The target is phosphopantothenoylcysteine decarboxylase from Metazoa.

Target sequence: MVNVLIGCTGSVATIKLPNLINMLKESHKDLKSNIEVRIVVTEAAKHFISKNELPSNIIVYEDADEWSAWSKRGDPVLHIELGKWAHIFLIAPLDANTLAKISNGYCDNLLTCVARAWERRKPLIFCPAMNSRMYEHPLTSKQICQLKTWGYYLVPVVEKTLMCGDTGTGAMAEINTIVSTVQTFFT

Starting nanobody, with both chains numbered sequentially: QVQLQESGGGLVQAGGSLRLSCAASGTTSGIDYMGWYRQAPGKERELVAGIFRSGGTEYADSVKGRFTISRDNAKNTVYLQMNSLKPEDTAVYYCAVLRIDKTRSGDDYLYWGQGTQVTVSS

Computed backbone of the complex, before any changes:
């Protein structure tokens, strides 16, 4: 059983989450193990996808789930439990705002709290997605480099024609590329 | 393979209202995003408003509070209600539709309408 936690952030690439889930779950044929997938979304990601667009058996966590757990006396802290459960943390898409938060240790939501407490011996794979002007900003390469220094695995952005008609570098990697990268850790 | 039919443009006095619509046909799967872009003479095409299948909306700052986007998923139709129109809103308005292929790669298919002129006189 390979447990994959997928974090989605505020990028239009989030609308591809159903494709990503389906392709990851089909990967188990080569591994001869089951793949379990759980989702954590930022508030911004909810703009692009709703729970009813996903298979009914997929658990989706949002910030309110952490806050509710915190209100209850006793156990357990949700972001710690998700980190313990997950063998692989895939952040796809990783928007510029969340990249900045993770690289600077800021953890003000469920997804970034999972990242802040993530055991570095386990793979964290990140797939940036942002406007090309944001991507070309010097902070972006710096923050990506910081995550790579921590041993996290980059799936690089690609060039795409944007909805405004501009062509630019900053789009999330192809789903095939993301899945292939995740598969390298199923051993 | 997606065909777009736009309607509702025209000439209106400042302070008036128009309602644009765009119907998408030629696909049985849902449309993942529908929106409106505009291009004034000498300017680049810019987002006006968009709506995702989830119901999430986006608006340009210049139209917030004046324009409302909505969609009818059963008809694959997007509407733009434009109120309190200003001469600055004068442009060709284009319907945009994004469909994500259900295949492994999740290819994006972006379709554009022919455009409809909106002219706001002072």
């Amino acid at each position: 059983m390979v447990n994959v936690l997928i974090g989605c952030t505020g990028s239009v690439a989030t609308i591809k989450l159903p494709n990503l889930i389906n392709m990851l779950k089909e990967s188990h044929k080569d591994l001869k193990s089951n793949i379990e997938v759980r989702i954590v979304v930022t508030e911004a990601a909810k703009h692009f996808i709703s729970k009813n667009e996903l298979p009914s058996n997929i658990i989706v966590y949002e910030d309110a789930d952490e806050w509710s757990a915190w209100s209850k006396r006793g156990d357990p802290v949700l972001h710690i439990e998700l980190g313990k459960w997950a063998h692989i943390f895939l952040i796809a898409p990783l928007d510029a705002n969340t990249l900045a938060k993770i690289s600077n240790g800021y953890c003000d939501n469920l997804l970034t709290c999972v990242a802040r407490a993530w055991e570095r011996r386990k793979p964290l794979i990140f797939c940036p997605a942002m406007n090309s002007r944001m991507y070309e900003h010097p902070l972006t390469s710096k923050q990506i480099c910081q995550l790579k220094t921590w041993g996290y695995y980059l799936v690089p952005v690609v060039e795409k024609t944007l909805m405004c008609g501009d062509t630019g570098t900053g789009a999330m990697a192809e789903i095939n590329t993301i899945v292939s990268t995740v598969q390298t850790f199923f051993t | 393979q997606v065909q777009l039919q736009e309607s509702g443009g025209g000439l209106v006095q400042a302070g008036g209202s128009l309602r644009l619509s765009c119907a998408a046909s030629g696909t049985t799967s849902g449309i993942d995003y529908m929106g409106w872009y505009r291009q004034a003479p000498g300017k680049e095409r810019e987002l006006v408003a968009g709506i995702f299948r989830s119901g999430g909306t986006e608006y340009a700052d210049s139209v917030k509070g004046r324009f409302t986007i909505s969609r009818d998923n059963a008809k694959n139709t997007v509407y733009l209600q434009m109120n309190s129109l200003k001469p600055e809103d004068t442009a060709v308005y284009y319907c945009a539709v994004l469909r994500i292929d259900k295949t492994r790669s999740g290819d994006d298919y972006l379709y554009w309408g022919q455009g409809t002129q909106v002219t706001v006189s002072s």

All structures and binding effects described here come from computation, not from measurement.

The first candidate makes F52L in CDR2, and R104Y and G106D in CDR3, with the starting nanobody as the reference. The binder's Phe52 packs against target Val12, Ile15 and Phe48, Arg104 rests on target Met23, and Gly106 has a backbone hydrogen bond to target Lys16. Carrying these substitutions, the binder is predicted to attach far less firmly. No reliable pose emerges. Leucine may cover the hydrophobic patch less fully than a phenyl ring, though any of the three could be responsible.

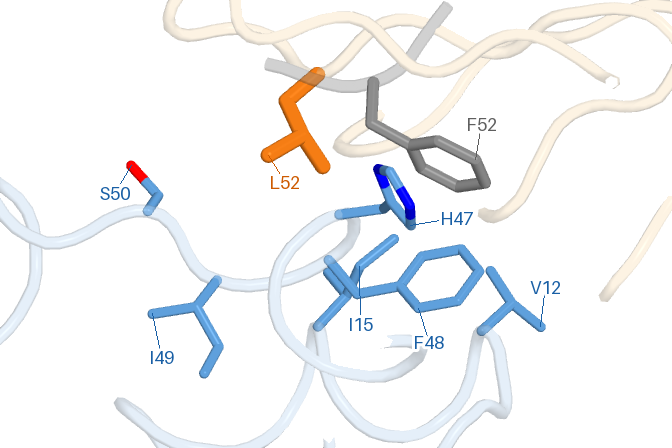
F52L near target Val12, Ile15 and Phe48, with the old side chain gray, the new one orange and target residues blue. Here and below, any dashes link polar atoms that lie close in one sampled model; a bond that most other predictions lack is treated as absent in the text.

The next candidate combines F52Y, R53Y and G106E. Phe52 and Gly106 have the contacts just described, and the binder's Arg53, in CDR2, lies against the target's Glu53. The predicted verdict is a severely impaired binder. Its position on the target is uncertain. Plausible costs include a hydroxyl in a nonpolar site, the loss of a positive charge beside Glu53, and a side chain where the loop may need glycine.

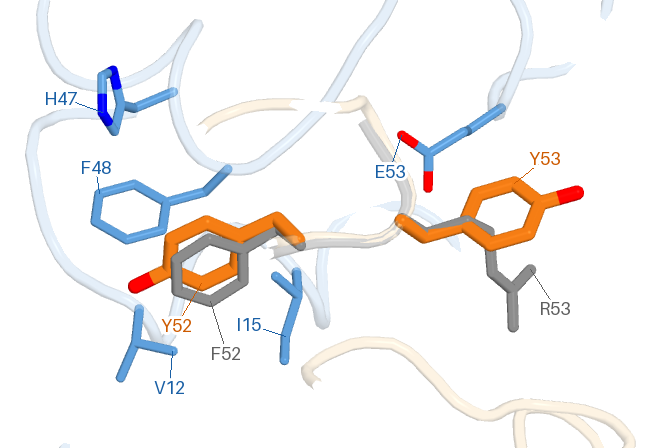
F52Y and R53Y laid onto the reference pose, with target Val12, Ile15, Phe48 and Glu53.

S54H, R104Q and D107K come together. Ser54 in CDR2 hydrogen-bonds to the backbone of target His47 and touches Ile49. Arg104 meets target Met23, and Asp107 in CDR3 sits near the like charge of target Glu174. Relative to the reference, the model suggests that this set strongly disfavors complex formation. It gives no dependable pose. Lysine should relieve the repulsion, so any such benefit seems outweighed, perhaps because histidine is too bulky for the serine's site.

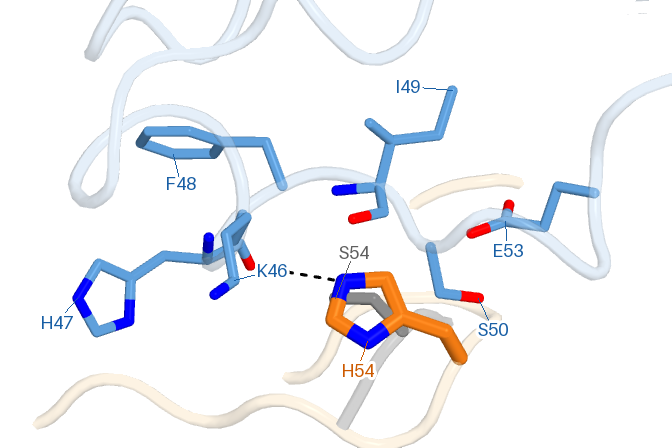
S54H beside target His47, Phe48 and Ile49.

D101G, R104K and G106L all fall in CDR3. Asp101 and Gly106 form backbone hydrogen bonds with target Asn19 and Lys16, respectively, while Arg104 contacts Met23. Introduced into the reference, they produce a large predicted loss in binding. The binder cannot be placed with confidence. Adding a glycine at one point and removing it at another could alter the loop shape on which those bonds depend.

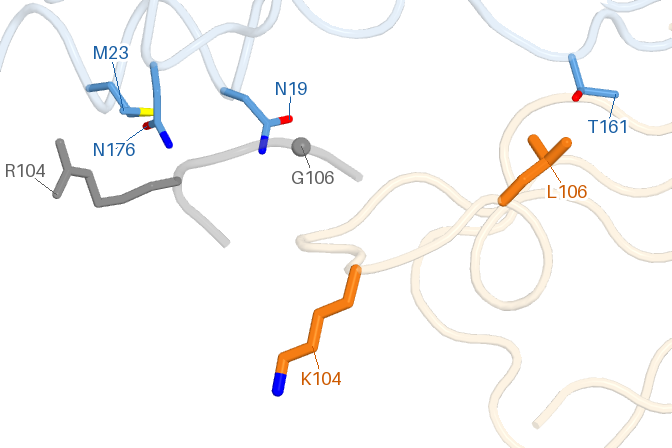
G106L and R104K laid onto the reference pose, near target Asn19, Met23 and Asn176.

D108E and L110E sit further along CDR3. Asp108 forms salt bridges with target Lys16 and Lys160, and Leu110 packs against target Met163. With this pair, the binder is expected to attach far more firmly, and the candidate becomes the reference.

Glu108 keeps the salt bridges and also packs against both lysines and target Leu162, probably helped by its extra methylene. Glu110 still lies against Met163 and adds a hydrogen bond to its backbone, which a leucine side chain cannot make. Framework Tyr37 also gains a bond to that backbone, while the binder's Tyr33 and Phe52 now reach target Cys164. Both substitutions plausibly contribute, but neither is tested alone.

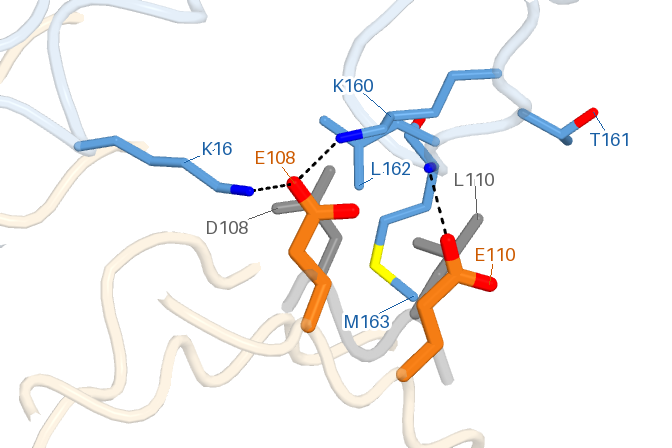
D108E and L110E with target Lys16, Lys160, Leu162 and Met163.

L98H and I100V alter two hydrophobic CDR3 residues. Leu98 rests on target Leu162 and Met163, and Ile100 on target Ile15 and Lys16. The computed verdict is a greatly impaired binder. No trustworthy pose is found. Histidine brings polarity to a greasy contact and valine is one carbon smaller than isoleucine, so either could loosen the packing.

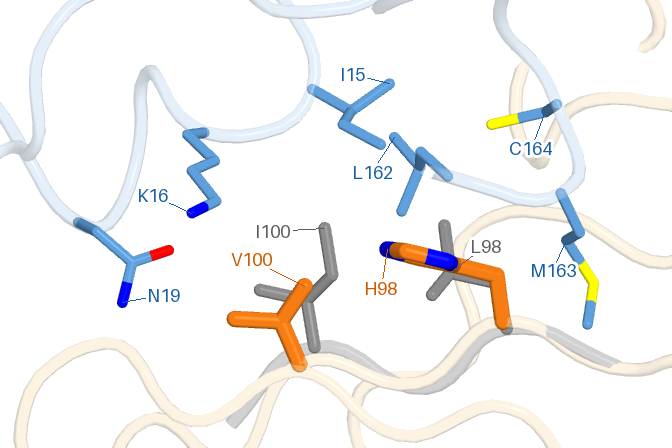
L98H and I100V laid onto the reference pose, with target Ile15, Lys16, Leu162 and Met163.

Another candidate pairs F52M with K102N. In the reference, Phe52 touches target Val12, Ile15, His47, Phe48 and Cys164, and Lys102 in CDR3 has a backbone hydrogen bond to target Asn19. In the prediction, the pair heavily disfavors complex formation. The binding geometry is unresolved. Flexible methionine may be a poor stand-in for a flat, rigid ring, although the effect of K102N cannot be separated out.

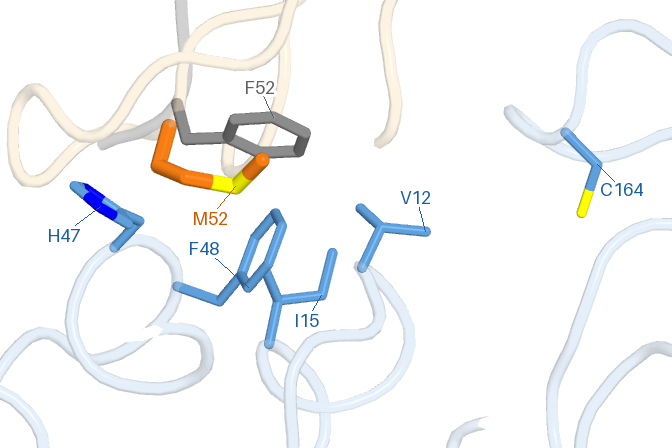
F52M among target Val12, Ile15, His47, Phe48 and Cys164.

A96G, K102P and R104T are all in CDR3. Ala96 packs against target Met163, and in this reference both Lys102 and Arg104 make backbone hydrogen bonds with target Asn19. Together they produce a predicted gain in binding, and all three pass into the new reference.

Gly96 only grazes Met163, Pro102 just brushes target Asn19 and Asn22, and Thr104 retains the backbone bond. The binder's Ser105 now meets target Met23, and Asp32 is no longer close to the like charge of target Glu53. However, Leu98 loses its contact with target Leu162, and Thr103 its bond to Asn19. These contacts do not clearly explain the gain. Proline may stiffen the loop in a useful shape.

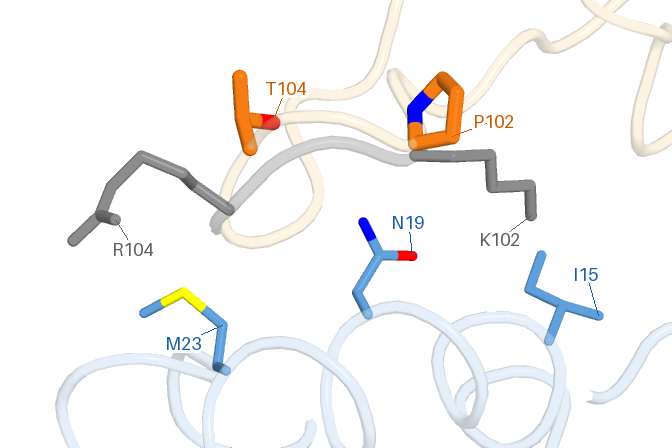
K102P and R104T near target Ile15, Asn19 and Met23.

F52Y is now combined with I100Q and D101F. Phe52 lies on target Val12, Ile15, His47 and Phe48, Ile100 on Ile15 and Lys16, and Asp101 has its backbone bond to Asn19. Carrying these, the binder is modelled as attaching much less firmly. It adopts a different pose, in which Tyr52 scarcely reaches target Cys164, Gln100 has no consistent contact, and Phe101 takes over target Val12 and Phe48. Making positions 52 and 100 more polar may leave that hydrophobic patch to the new ring.

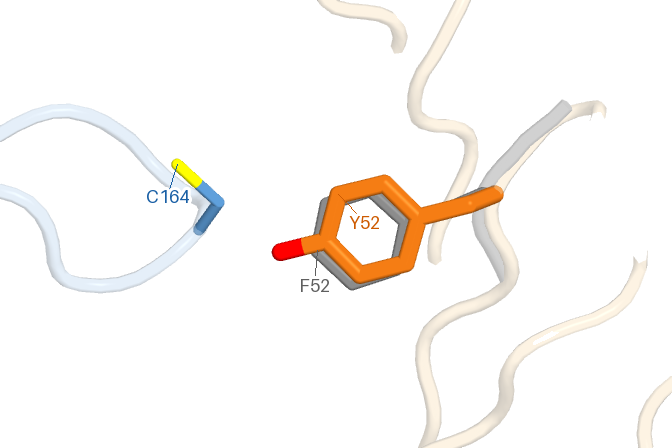
F52Y and target Cys164, with the reference binder laid onto the new pose.

The following candidate has T57I, D101F and Y111T. Thr57 in CDR2 lightly touches target His47, Tyr111 in CDR3 lightly touches target Met163, and Asp101 bonds through its backbone to target Asn19. The predicted verdict is a badly impaired binder. There is no reliable pose to inspect. As Asp101 has the most definite contact, its replacement is a reasonable suspect, but the other two may help support the loops.

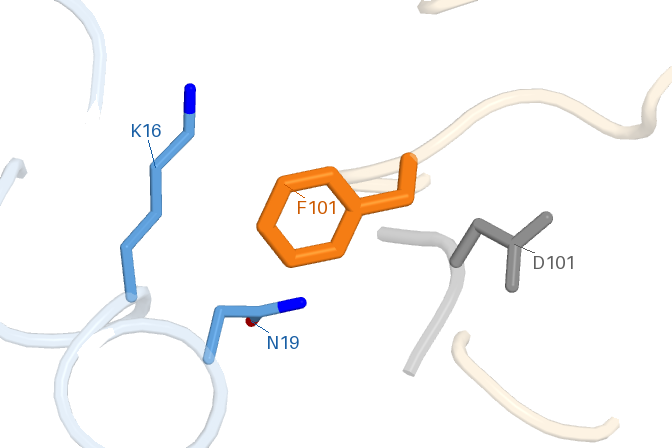
D101F laid onto the reference pose, beside target Lys16 and Asn19.

S54F, D101P and Y111N are tried next. Ser54 bonds to the backbone of target His47 and packs against Phe48 and Ile49, while Asp101 and Tyr111 meet target Asn19 and Met163 as before. Relative to the reference, these are computed to disfavor complex formation sharply. The model settles on no clear arrangement. Phenylalanine lacks serine's hydroxyl and needs much more room, and proline could distort the backbone next to Asn19.

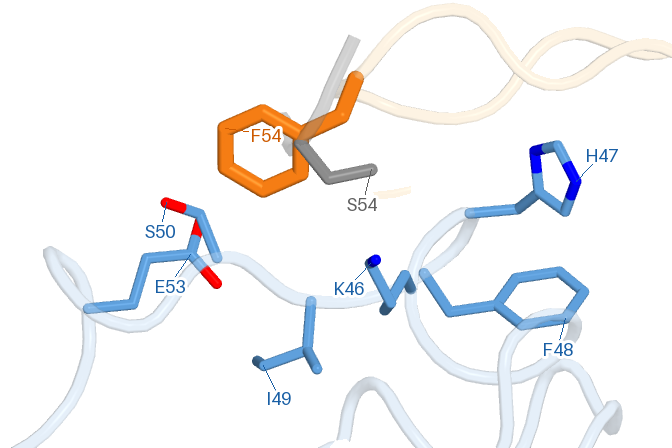
S54F next to target His47, Phe48 and Ile49.

F52P, S54R and P102D form another candidate. Phe52 and Ser54 hold CDR2 against the target surface around His47 and Phe48, and Pro102 is in slight contact with target Asn19 and Asn22. Introduced into the reference, they bring a steep predicted loss in binding. The pose is undetermined. Removing the ring and crowding the serine's site could undo the CDR2 contact, and losing Pro102 may also loosen CDR3.

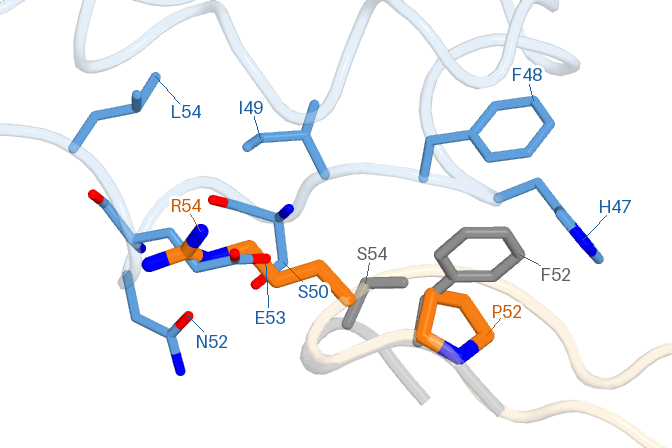
S54R and F52P laid onto the reference pose, with target His47, Phe48, Ile49 and Glu53.

G56H, I100R and E108Y span CDR2 and CDR3. Gly56 skims target His47, and Ile100 packs on target Ile15 and Lys16. Glu108 pairs with target Lys16 and Lys160 and touches Leu162. The resulting binder is expected to attach far less firmly. No convincing pose appears. Electrostatics offers a likely reason, since tyrosine cannot keep the salt bridges and arginine adds a positive charge near Lys16.

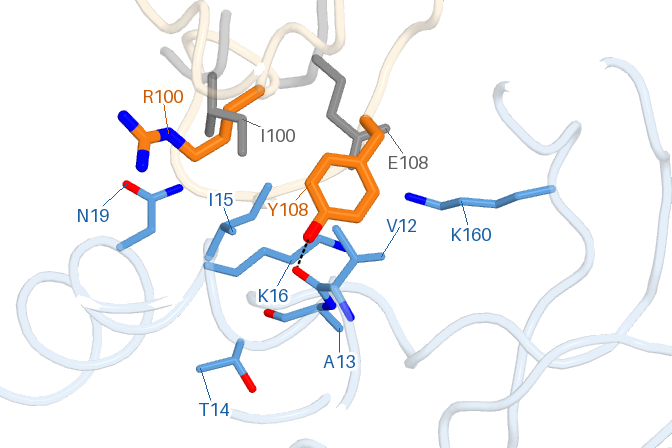
E108Y and I100R near target Ile15, Lys16 and Lys160.

D32N, E58V and G96A touch each of the three CDRs. Asp32 in CDR1 has no consistent target contact, Glu58 in CDR2 brushes target His47, Phe48 and Cys164, and Gly96 in CDR3 grazes target Met163. The computed verdict is an improved binder, which becomes the reference.

Asn32 packs against target Ile15, the restored Ala96 packs against Met163, and Val58 makes no lasting contact. The binder's Arg53 gains a salt bridge with the target's Glu53, possibly because removing the acid at position 32 makes that pairing easier. Position 96 changes in opposite directions in two favored candidates, so its own contribution is unclear.

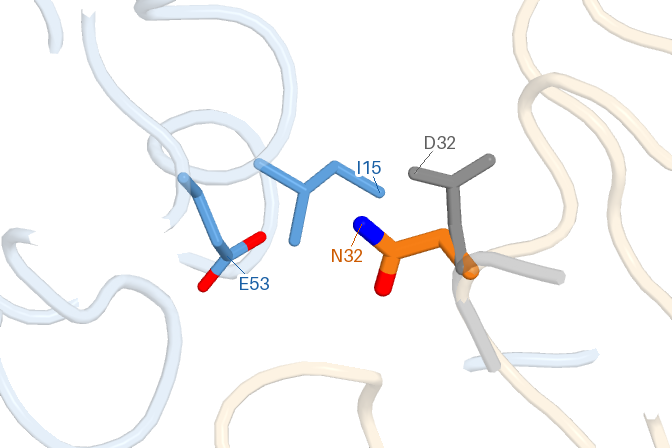
D32N with target Ile15 and Glu53.

N32L is paired with G106L. Asn32 rests on target Ile15, and Gly106 keeps its backbone bond to target Lys16. Relative to the reference, the pair is predicted to disfavor complex formation strongly. It yields no dependable pose. Every candidate that replaces Gly106, whether with an acid or with leucine, fares poorly, which suggests a need for glycine's small size or backbone freedom.

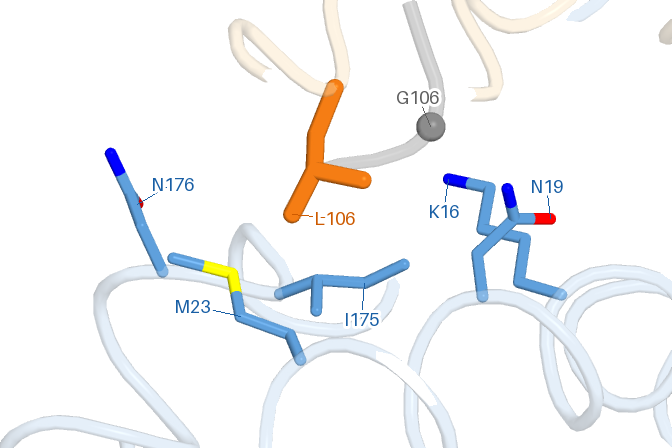
G106L near target Lys16, Asn19, Met23 and Ile175.

F52L, R53L and E108L place leucine at three interface positions. Phe52 covers the target patch around Val12, Ile15 and Phe48. Arg53 forms a salt bridge with target Glu53, and Glu108 does so with Lys16 and Lys160, though it also lies near target Glu174. Introduced into the reference, they produce a large predicted loss in binding. The complex cannot be modelled with confidence. Leucine can supply neither the charges nor the aromatic face, which probably outweighs any relief of repulsion from Glu174.

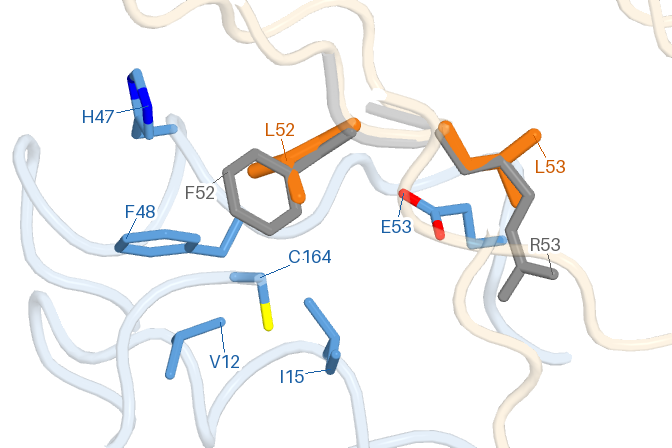
F52L and R53L laid onto the reference pose, with target Val12, Ile15, Phe48 and Glu53.

The best design overall is the reference reached with D32N, E58V and G96A. It differs from the start by D32N, E58V, K102P, R104T, D108E and L110E, and is predicted to bind far better, with a confidently modelled interface.

Final sequence: QVQLQESGGGLVQAGGSLRLSCAASGTTSGINYMGWYRQAPGKERELVAGIFRSGGTVYADSVKGRFTISRDNAKNTVYLQMNSLKPEDTAVYYCAVLRIDPTTSGDEYEYWGQGTQVTVSS

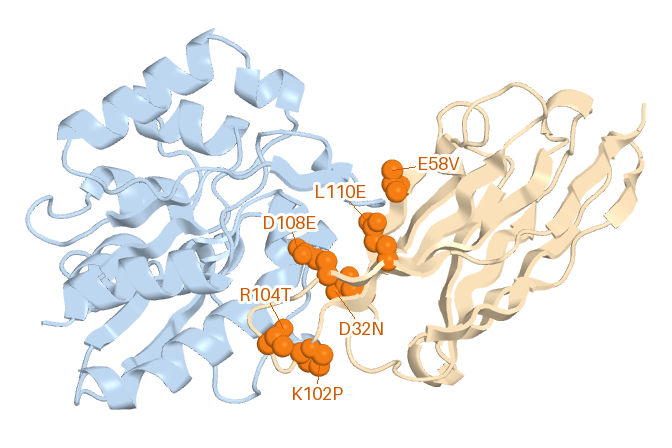
The whole final complex, with the target pale blue, the binder pale orange and the side chains that differ from the start as orange spheres.

Against this target, the predictions favor hydrophobic packing at two sites. Around target Val12, Ile15 and Phe48, they favor phenylalanine at binder position 52 and isoleucine at 100. Target Met163 is surrounded by the binder's Tyr33, Ala96, Leu98 and framework Trp112, with Tyr37 and Glu110 hydrogen-bonding to its backbone.

They also favor matched charges, with glutamate at 108 facing target Lys16 and Lys160, and arginine at 53 facing target Glu53. A small polar serine at 54 suits the backbone of target His47, and neutral asparagine at 32 suits the spot beside Ile15. In CDR3, the preferred loop has Asp101, Pro102, Thr104 and Gly106, and makes backbone hydrogen bonds with target Asn19 and Lys16.

The predictions argue against replacing Phe52 or Ile100, even conservatively, and against bulk at 54, any side chain at 106, changes to Asp101, or loss of the charges at 53 and 108. Because every candidate carries several substitutions, these preferences are inferred from combinations and not established for any position alone.